# Reading an antibody interface with a phosphocarrier protein

Target, a phosphocarrier protein from the Terrabacteria group: MEQCKYVITDELGIHARPAGQLVQLAGKFACELRLVNAQGEQCDLRQVFKVLSLGVRCGDQVTVVADGVDESAACAALQAFLRENL

Starting antibody Fv: VH: QVQLVQSGAEVKKPGSSVKVSCKASGYFDPSDVLHWVRQAPGQGLEWIGWILPRPGVTEYNEKFKGKATITADESTNTAYMELSSLRSEDTAVYYCARTVEGEYLKYWGQGTLVTVSS VL: DIQMTQSPSTLSASVGDRVTITCRSSQSFNEGLGDRYLEWYQQKPGKAPKLLIYKTSNLQSGVPARFSGSGSGTEFTLTISSLQPDDFATYYCFQSYAVYFTFGQGTKVEVK

Structure prediction before any mutation:
Amino acid sequence: MEQCKYVITDELGIHARPAGQLVQLAGKFACELRLVNAQGEQCDLRQVFKVLSLGVRCGDQVTVVADGVDESAACAALQAFLRENL
Amino acid sequence: QVQLVQSGAEVKKPGSSVKVSCKASGYFDPSDVLHWVRQAPGQGLEWIGWILPRPGVTEYNEKFKGKATITADESTNTAYMELSSLRSEDTAVYYCARTVEGEYLKYWGQGTLVTVSS
Amino acid sequence: DIQMTQSPSTLSASVGDRVTITCRSSQSFNEGLGDRYLEWYQQKPGKAPKLLIYKTSNLQSGVPARFSGSGSGTEFTLTISSLQPDDFATYYCFQSYAVYFTFGQGTKVEVK
């Protein structure tokens, strides 16, 4: 199991378009993937509407949790996406 | 179980607007999304847009941006779709549909016929 | 946006026939895991659509075992192994990839 953390900088937080792109990227990996919000609520990172329901805002820290055969590659890719787009 | 009940049929003149309601009964997961779908007479299904009532996020098919406005009232468990500047080609049955576990459209309303005629 | 093209548009068949409907997407989605966002719906005249299959191949509760789905990448199929009278209807594929969703144009299965 691997985790990576990121503080959201987008003024709109995790909104629809980047949420969709994040879920599309998550779909390229085999491991289990979860997103955890600042309040500790979590969801399957492959369910875009659950990601949006977390209500992540600008300034919130999120945690990506990856557990499986490609967990390191998944965490690295998802963290890079967050840094570049959110 | 879950039921979606839509408002009744509407007959409208070109240039006017219409607001269709979709009231849900039963429990919904906060991540369950409500979609609007249309079907013109003799035609296929066409996705209009969705709303996630909490936190109030929407997205639309590009074709319907500026035409359709989707809103929801959590207190009454009711979603709305307003169509503006109606034209005869807006004549269709409009469905609401709701996801289960945020994934697929299990529950559908009965449909609302909107007829636009001069 | 992802476009979904169904073939055939209309299919004439008899009870007992094996029926295959194809849905093709304009781009591949879910490479490696890639069938989570493809669904099939059945619609009869005057009725709302009914979910048959989700995640490409999973039968919705109450759907007869004669229905099956398969596919990956850009090509997906719905198969009815032995057509029954209740199966004359229009079938739609649906993609829910990301936040922009698309129905195929539909395939009407009608009595030969």

The site is a largely helical face of the target. It includes the nonpolar A16, V48, F49 and L52, the polar Q24, Q47 and S53, and the positively charged R17, R46 and K50. Residues are numbered sequentially along each chain, not by an antibody numbering scheme. All structures and outcomes here are computed predictions, and real binding may differ.

## Heavy-chain V33P

Problem: Heavy-chain V33, in CDR-H1, rests against target F49. Is V33P predicted to be harmful or helpful to the complex?

Solution: Helpful, and it is carried forward. Proline keeps the F49 contact. Heavy-chain L52 now reaches F49 too, and heavy-chain S31 hydrogen-bonds to target K50, although heavy-chain E103 loses its bond to target Q47. Proline may steady the loop while still offering the aromatic ring a nonpolar surface.

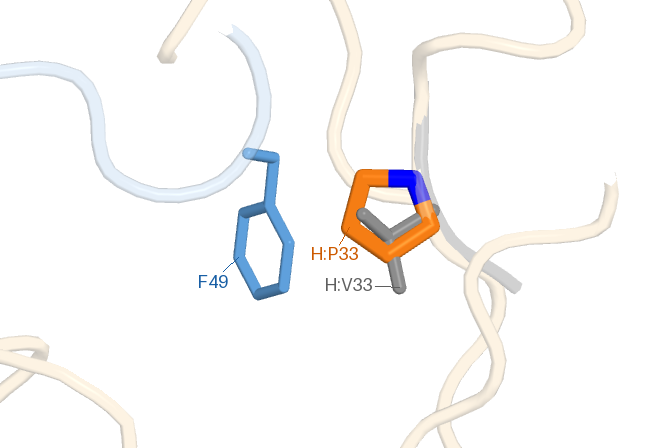
Heavy-chain V33P beside target F49, with the old side chain gray, the new one orange and the target blue. The close-ups each come from a single predicted structure, whose polar contacts are dashed; the discussion ignores those that don't recur across predictions.

## Heavy-chain V57E/T99N

Problem: Heavy-chain V57, in CDR-H2, grazes target A16, while T99, in CDR-H3, has no lasting contact. Weaker or stronger in the prediction: the binder with V57E/T99N?

Solution: Stronger, so both substitutions stay. E57 lies against target H15 and A16 and hydrogen-bonds to the A16 backbone, while N99 brushes target F49. Glutamate's reach and polar tip plausibly suit this exposed backbone, but the credit cannot be divided.

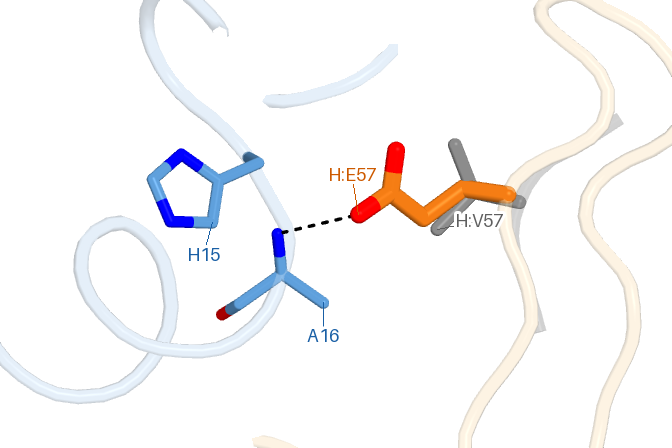
Heavy-chain V57E with target H15 and A16.

## Light-chain V99L

Problem: Light-chain V99, in CDR-L3, sits against target G20 and V48. True or false: the V99L variant is expected to outperform the best design so far.

Solution: False, it is expected to underperform. Leucine contacts target A16, V48 and F49, and heavy-chain D32 gains a salt bridge to target K50. However, heavy-chain W50 loses target A16 and L52, and heavy-chain E57 loses target H15. The longer side chain may crowd the neighboring heavy-chain contacts.

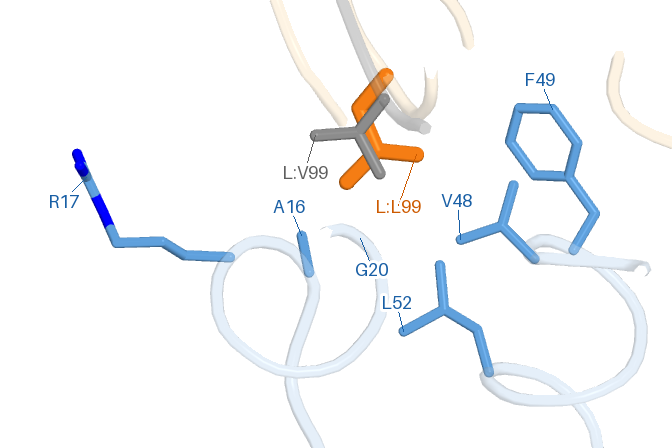
Light-chain V99L among target A16, R17, G20, V48, F49 and L52.

## Heavy-chain W50V / light-chain V99M

Problem: Heavy-chain W50, in CDR-H2, spans target A16, F49 and L52, and light-chain V99 meets target G20 and V48. Will W50V/V99M let the modelled binder engage the target more strongly?

Solution: No, far less strongly. The variant has no reliable placement on the target. Valine probably cannot cover the patch that tryptophan does, though methionine may share the blame.

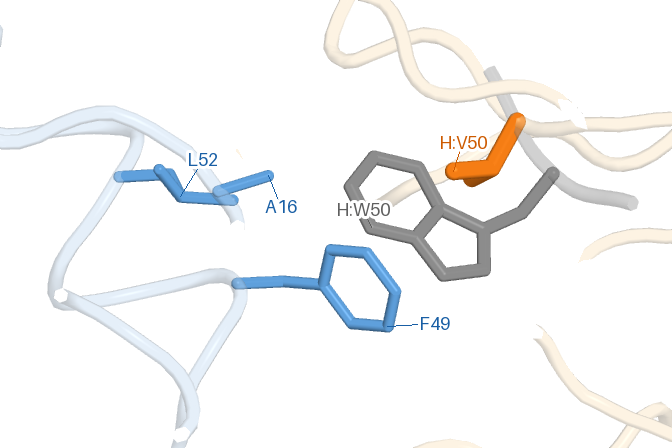
Heavy-chain W50V with target A16, F49 and L52.

## Heavy-chain S31I

Problem: Heavy-chain S31, in CDR-H1, hydrogen-bonds to target K50. Does the S31I variant outperform the best design so far in predicted binding?

Solution: No, it underperforms. Isoleucine has no hydroxyl for that bond and leans on target S53 instead. A bulky nonpolar group seems a poor match for this polar edge.

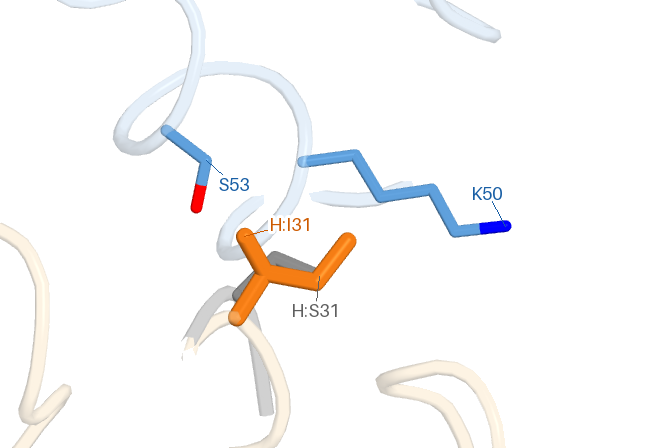
Heavy-chain S31I near target K50 and S53.

## Heavy-chain W50M

Problem: Heavy-chain W50 covers target A16, F49 and L52. Is W50M expected to undermine what the best design so far does well?

Solution: Yes, severely. This substitution alone leaves the complex without a dependable predicted arrangement. Methionine is nonpolar too, so the patch apparently needs more than that, most likely the broad, rigid face of tryptophan.

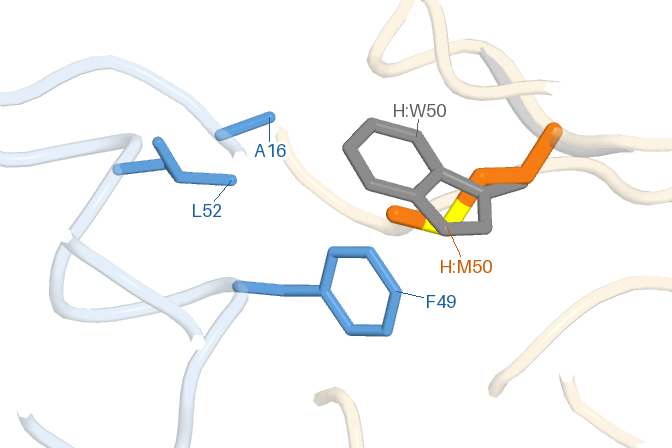
Heavy-chain W50M, laid onto the earlier design's pose, with target A16, F49 and L52.

## Heavy-chain D32P / light-chain N30S

Problem: Heavy-chain D32, in CDR-H1, just reaches target K50, and light-chain N30, in CDR-L1, rests on target K28. Is D32P/N30S harmful or helpful to the modelled complex?

Solution: Harmful. Neither new residue keeps a stable contact. Heavy-chain S31 also loses its bond to K50, and heavy-chain E59 leaves target A16. Proline may distort its loop, and serine may be too short to reach K28. Either could be responsible.

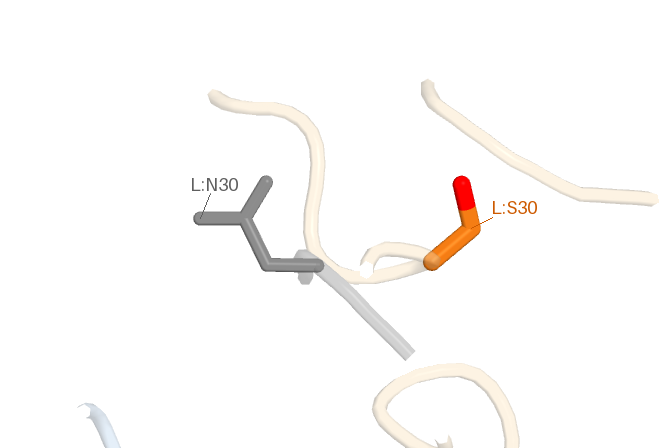
Light-chain N30S, with the old binder laid onto the new pose and no target residue close enough to draw.

## Heavy-chain G102D / light-chain Y97F

Problem: Heavy-chain G102, in CDR-H3, skims target Q47. Light-chain Y97, in CDR-L3, lies on target Q24 and hydrogen-bonds to its backbone. Is predicted binding weaker or stronger with G102D/Y97F?

Solution: Stronger, and both are kept. F97 gives up the hydrogen bond but covers target V23 as well as Q24. D102 lightly touches target Q47, F49 and K50. An acid near lysine and a nonpolar ring near valine are both plausible gains. The bond from heavy-chain S31 to K50 disappears, so it is evidently dispensable.

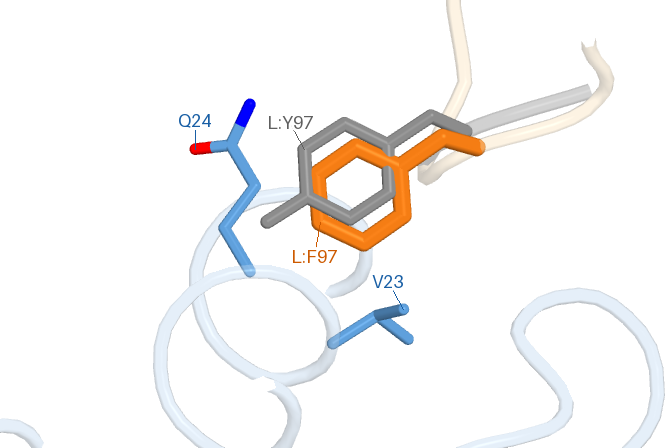
Light-chain Y97F with target V23 and Q24.

## Light-chain L33R

Problem: Light-chain L33, in CDR-L1, lies against target R46. True or false: the L33R variant is predicted to beat the best design so far.

Solution: False, the two roughly tie, and leucine stays. Arginine forms a salt bridge with target E32 and a backbone hydrogen bond with target F29, but sits close to the like-charged R46. Attraction and repulsion may cancel. Heavy-chain E101 pairs with target K50 and heavy-chain Y104 meets target F49, without a net gain.

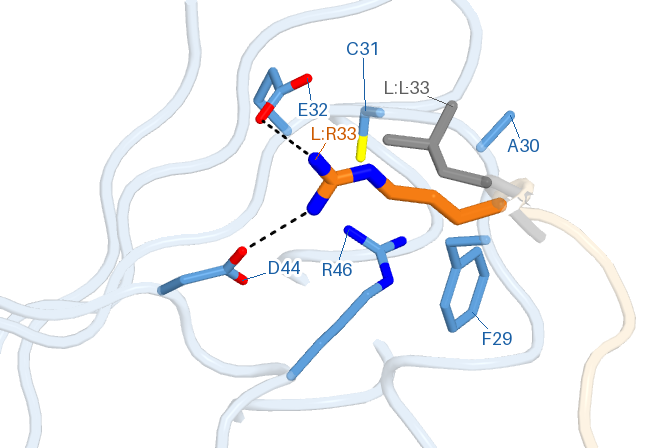
Light-chain L33R with target F29, A30, C31, E32, D44 and R46.

## Light-chain V99A

Problem: Light-chain V99 now rests on target G20. Will V99A let the binder engage the target more strongly in the model?

Solution: No, less strongly. Alanine hardly reaches G20, light-chain A98 loses that residue, and heavy-chain W50 loses target A16, despite new contacts elsewhere. Since leucine also falls short, this space appears sized for valine.

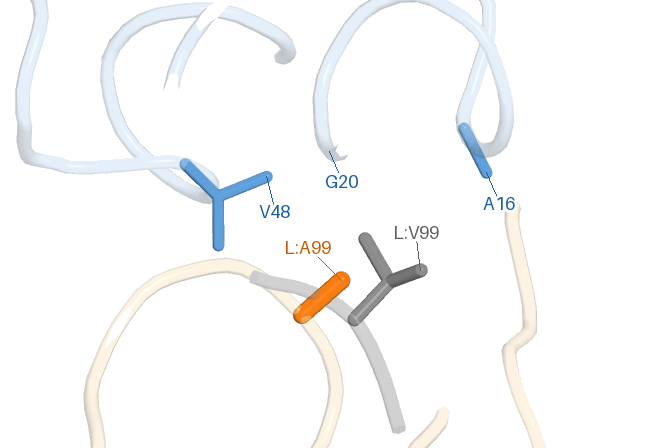
Light-chain V99A with target A16, G20 and V48.

## Heavy-chain P55L/N99T

Problem: Heavy-chain P55, in CDR-H2, grazes target L52, and heavy-chain N99 grazes target F49. Is the P55L/N99T variant expected to outperform the best design so far?

Solution: No, they perform alike, and neither substitution is kept. L55 settles against target L52, while T99 makes no lasting contact. A gain may offset a loss, or both may matter little.

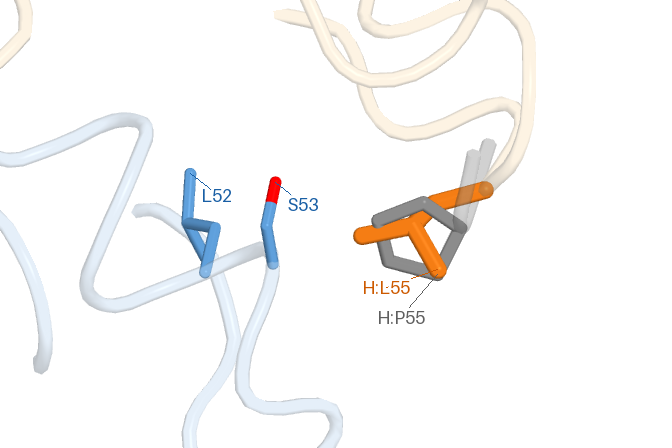
Heavy-chain P55L beside target L52 and S53.

## Light-chain L33G/F97L

Problem: Light-chain L33 contacts target R46, and light-chain F97 covers target V23 and Q24. Does L33G/F97L undermine the predicted binding of the best design so far?

Solution: No, it keeps pace, though it is not adopted. G33 only brushes target G27, L97 retains just Q24, and light-chain Y37 loses its bond to the R46 backbone. New heavy-chain contacts may compensate: S31 and E101 engage target K50, and Y104 meets target F49.

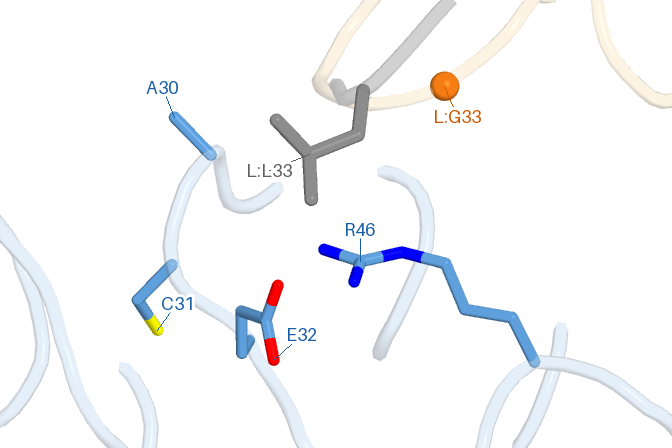
Light-chain L33G near target A30, C31, E32 and R46.

## Light-chain L33R/A98G

Problem: Light-chain L33 contacts target R46, and light-chain A98, in CDR-L3, presses on target G20 and Q24. Is L33R/A98G predicted to harm or help the complex?

Solution: It helps, and both carry forward. R33 skims target G27, F29 and A30, while G98 lies lightly along target G20, V23, Q24 and V48. Light-chain F97 loses V23, but heavy-chain N99 and Y104 meet target F49, and heavy-chain E101 pairs with target K50. L33R alone is neutral, which points to glycine, possibly in cooperation with arginine. Removing a methyl group may let the loop fit the helix better.

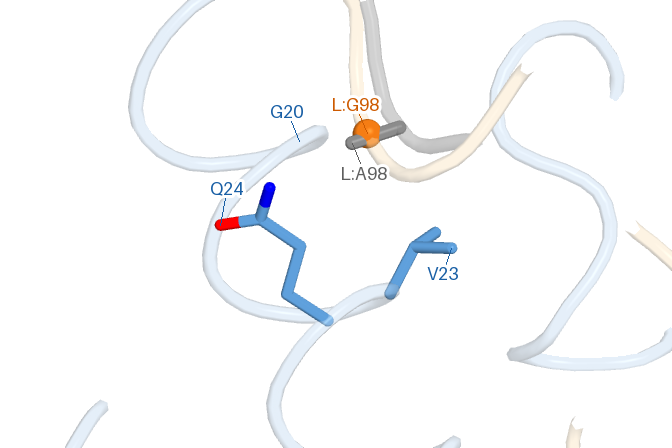
Light-chain A98G with target G20, V23 and Q24.

## Light-chain G98S

Problem: Light-chain G98 makes light contact with target G20, V23, Q24 and V48. Weaker or stronger, as modelled: the binder with G98S?

Solution: Weaker. Serine contacts only Q24. Light-chain Y37 loses its bond to the target R46 backbone, and light-chain R36 ends up near R46's positive charge. Even a small side chain here may push the light chain out of position.

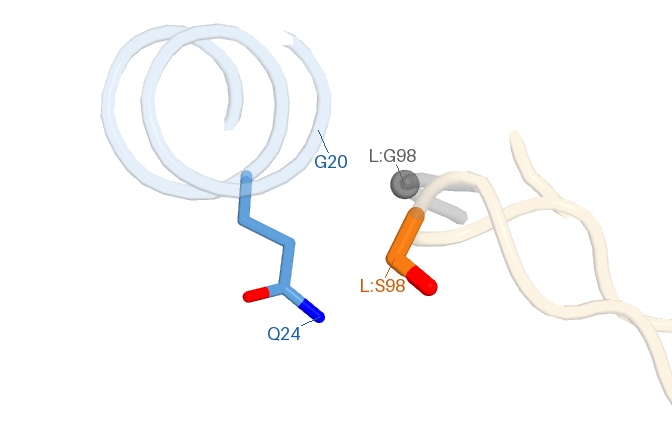
Light-chain G98S with target G20 and Q24.

## Heavy-chain D32L/N99P

Problem: Heavy-chain D32 grazes target K50, and heavy-chain N99 rests on target F49. True or false: the D32L/N99P variant is expected to bind better than the best design so far.

Solution: False, the two roughly tie, and the variant is set aside. Neither new residue holds a contact, and heavy-chain E101 and Y104 lose K50 and F49, respectively. In exchange, heavy-chain E103 meets F49 and bonds to the target V48 backbone, while heavy-chain S31 bonds to target S53. CDR-H3 seems to have more than one workable arrangement.

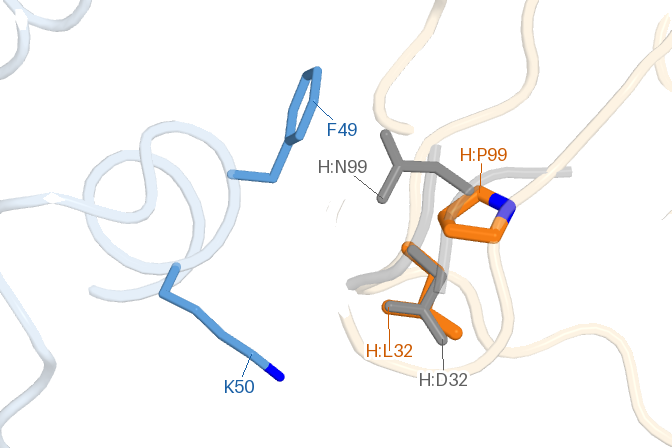
Heavy-chain N99P and D32L with target F49 and K50.

## Heavy-chain W50T / light-chain G34L

Problem: Heavy-chain W50 spans target A16, F49 and L52, while light-chain G34, in CDR-L1, skims target G27. Will W50T/G34L strengthen predicted engagement of the target?

Solution: No, it becomes far weaker, and no trustworthy pose emerges. This matches the other tryptophan replacements, so small, polar threonine is the likely cause. The effect of G34L alone is unknown.

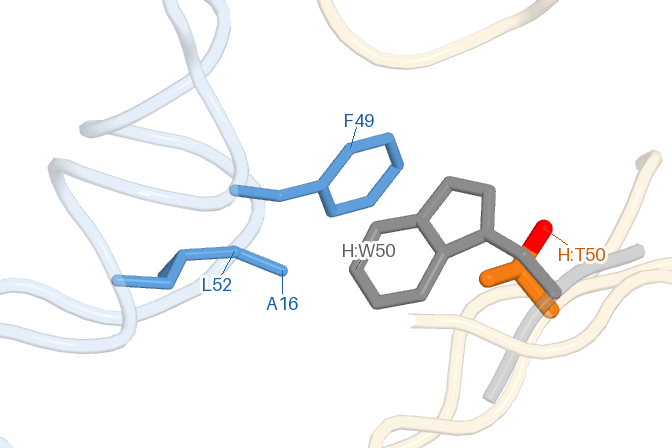
Heavy-chain W50T, laid onto the earlier design's pose, with target A16, F49 and L52.

## Heavy-chain L52Y

Problem: Heavy-chain L52, in CDR-H2, lies against the target's own L52. Does the L52Y variant outperform the best design so far in computed binding?

Solution: No, it underperforms by a wide margin. Tyrosine contacts target F49, L52 and S53 and hydrogen-bonds to the S53 backbone. Yet heavy-chain N99 loses F49, and light-chain R36 loses both its salt bridge to target D44 and its contact with target R46. The larger ring may shift the whole Fv, gaining local contacts at the cost of distant ones.

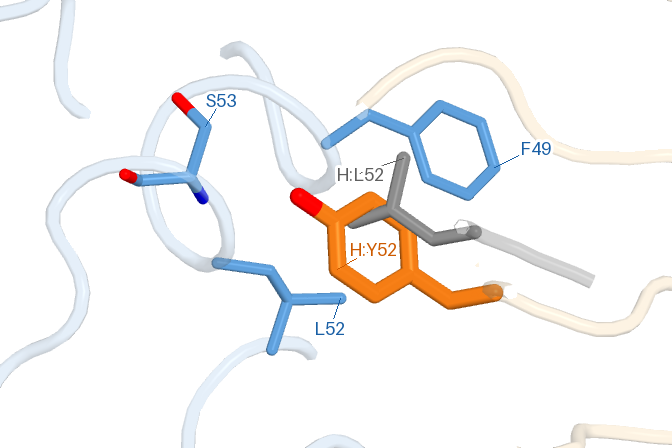
Heavy-chain L52Y with target F49, L52 and S53.

## The resulting design

The best design overall carries heavy-chain V33P/V57E/T99N/G102D and light-chain L33R/Y97F/A98G. It is predicted to bind far better than the starting antibody, with a confidently modelled interface.

Its sequence: VH: QVQLVQSGAEVKKPGSSVKVSCKASGYFDPSDPLHWVRQAPGQGLEWIGWILPRPGETEYNEKFKGKATITADESTNTAYMELSSLRSEDTAVYYCARNVEDEYLKYWGQGTLVTVSS VL: DIQMTQSPSTLSASVGDRVTITCRSSQSFNEGRGDRYLEWYQQKPGKAPKLLIYKTSNLQSGVPARFSGSGSGTEFTLTISSLQPDDFATYYCFQSFGVYFTFGQGTKVEVK

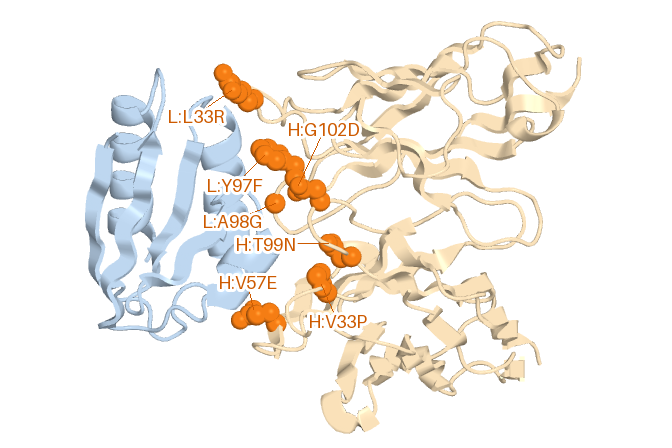
The final complex, with the target pale blue, the binder pale orange and side chains that differ from the start as orange spheres.

## What this target wants from a binder

The predictions favor close nonpolar coverage of target A16, F49 and L52. Heavy-chain W50 is central, and every variant lacking it fares far worse. Heavy-chain P33 and Y104 and light-chain F101 help surround F49, while heavy-chain L52 meets target L52.

Along the helix bearing target G20 and Q24, they favor a compact CDR-L3, with glycine at light-chain 98 and valine at 99. Light-chain 97 accepts a nonpolar side chain against Q24.

Around this core, the favored design uses complementary polar groups. Heavy-chain E57 bonds to the target A16 backbone, heavy-chain E101 and D102 bond to target Q47, and E101 pairs with target K50. Light-chain R36 pairs with target D44, and light-chain Y37 bonds to the target R46 backbone. Light-chain 33 appears tolerant of varied side chains.

The predictions argue against replacing heavy-chain W50, putting tyrosine at heavy-chain 52 or isoleucine at heavy-chain 31, adding a side chain at light-chain 98, or resizing light-chain V99. Added local contact tends to disappoint when it disturbs the fit elsewhere.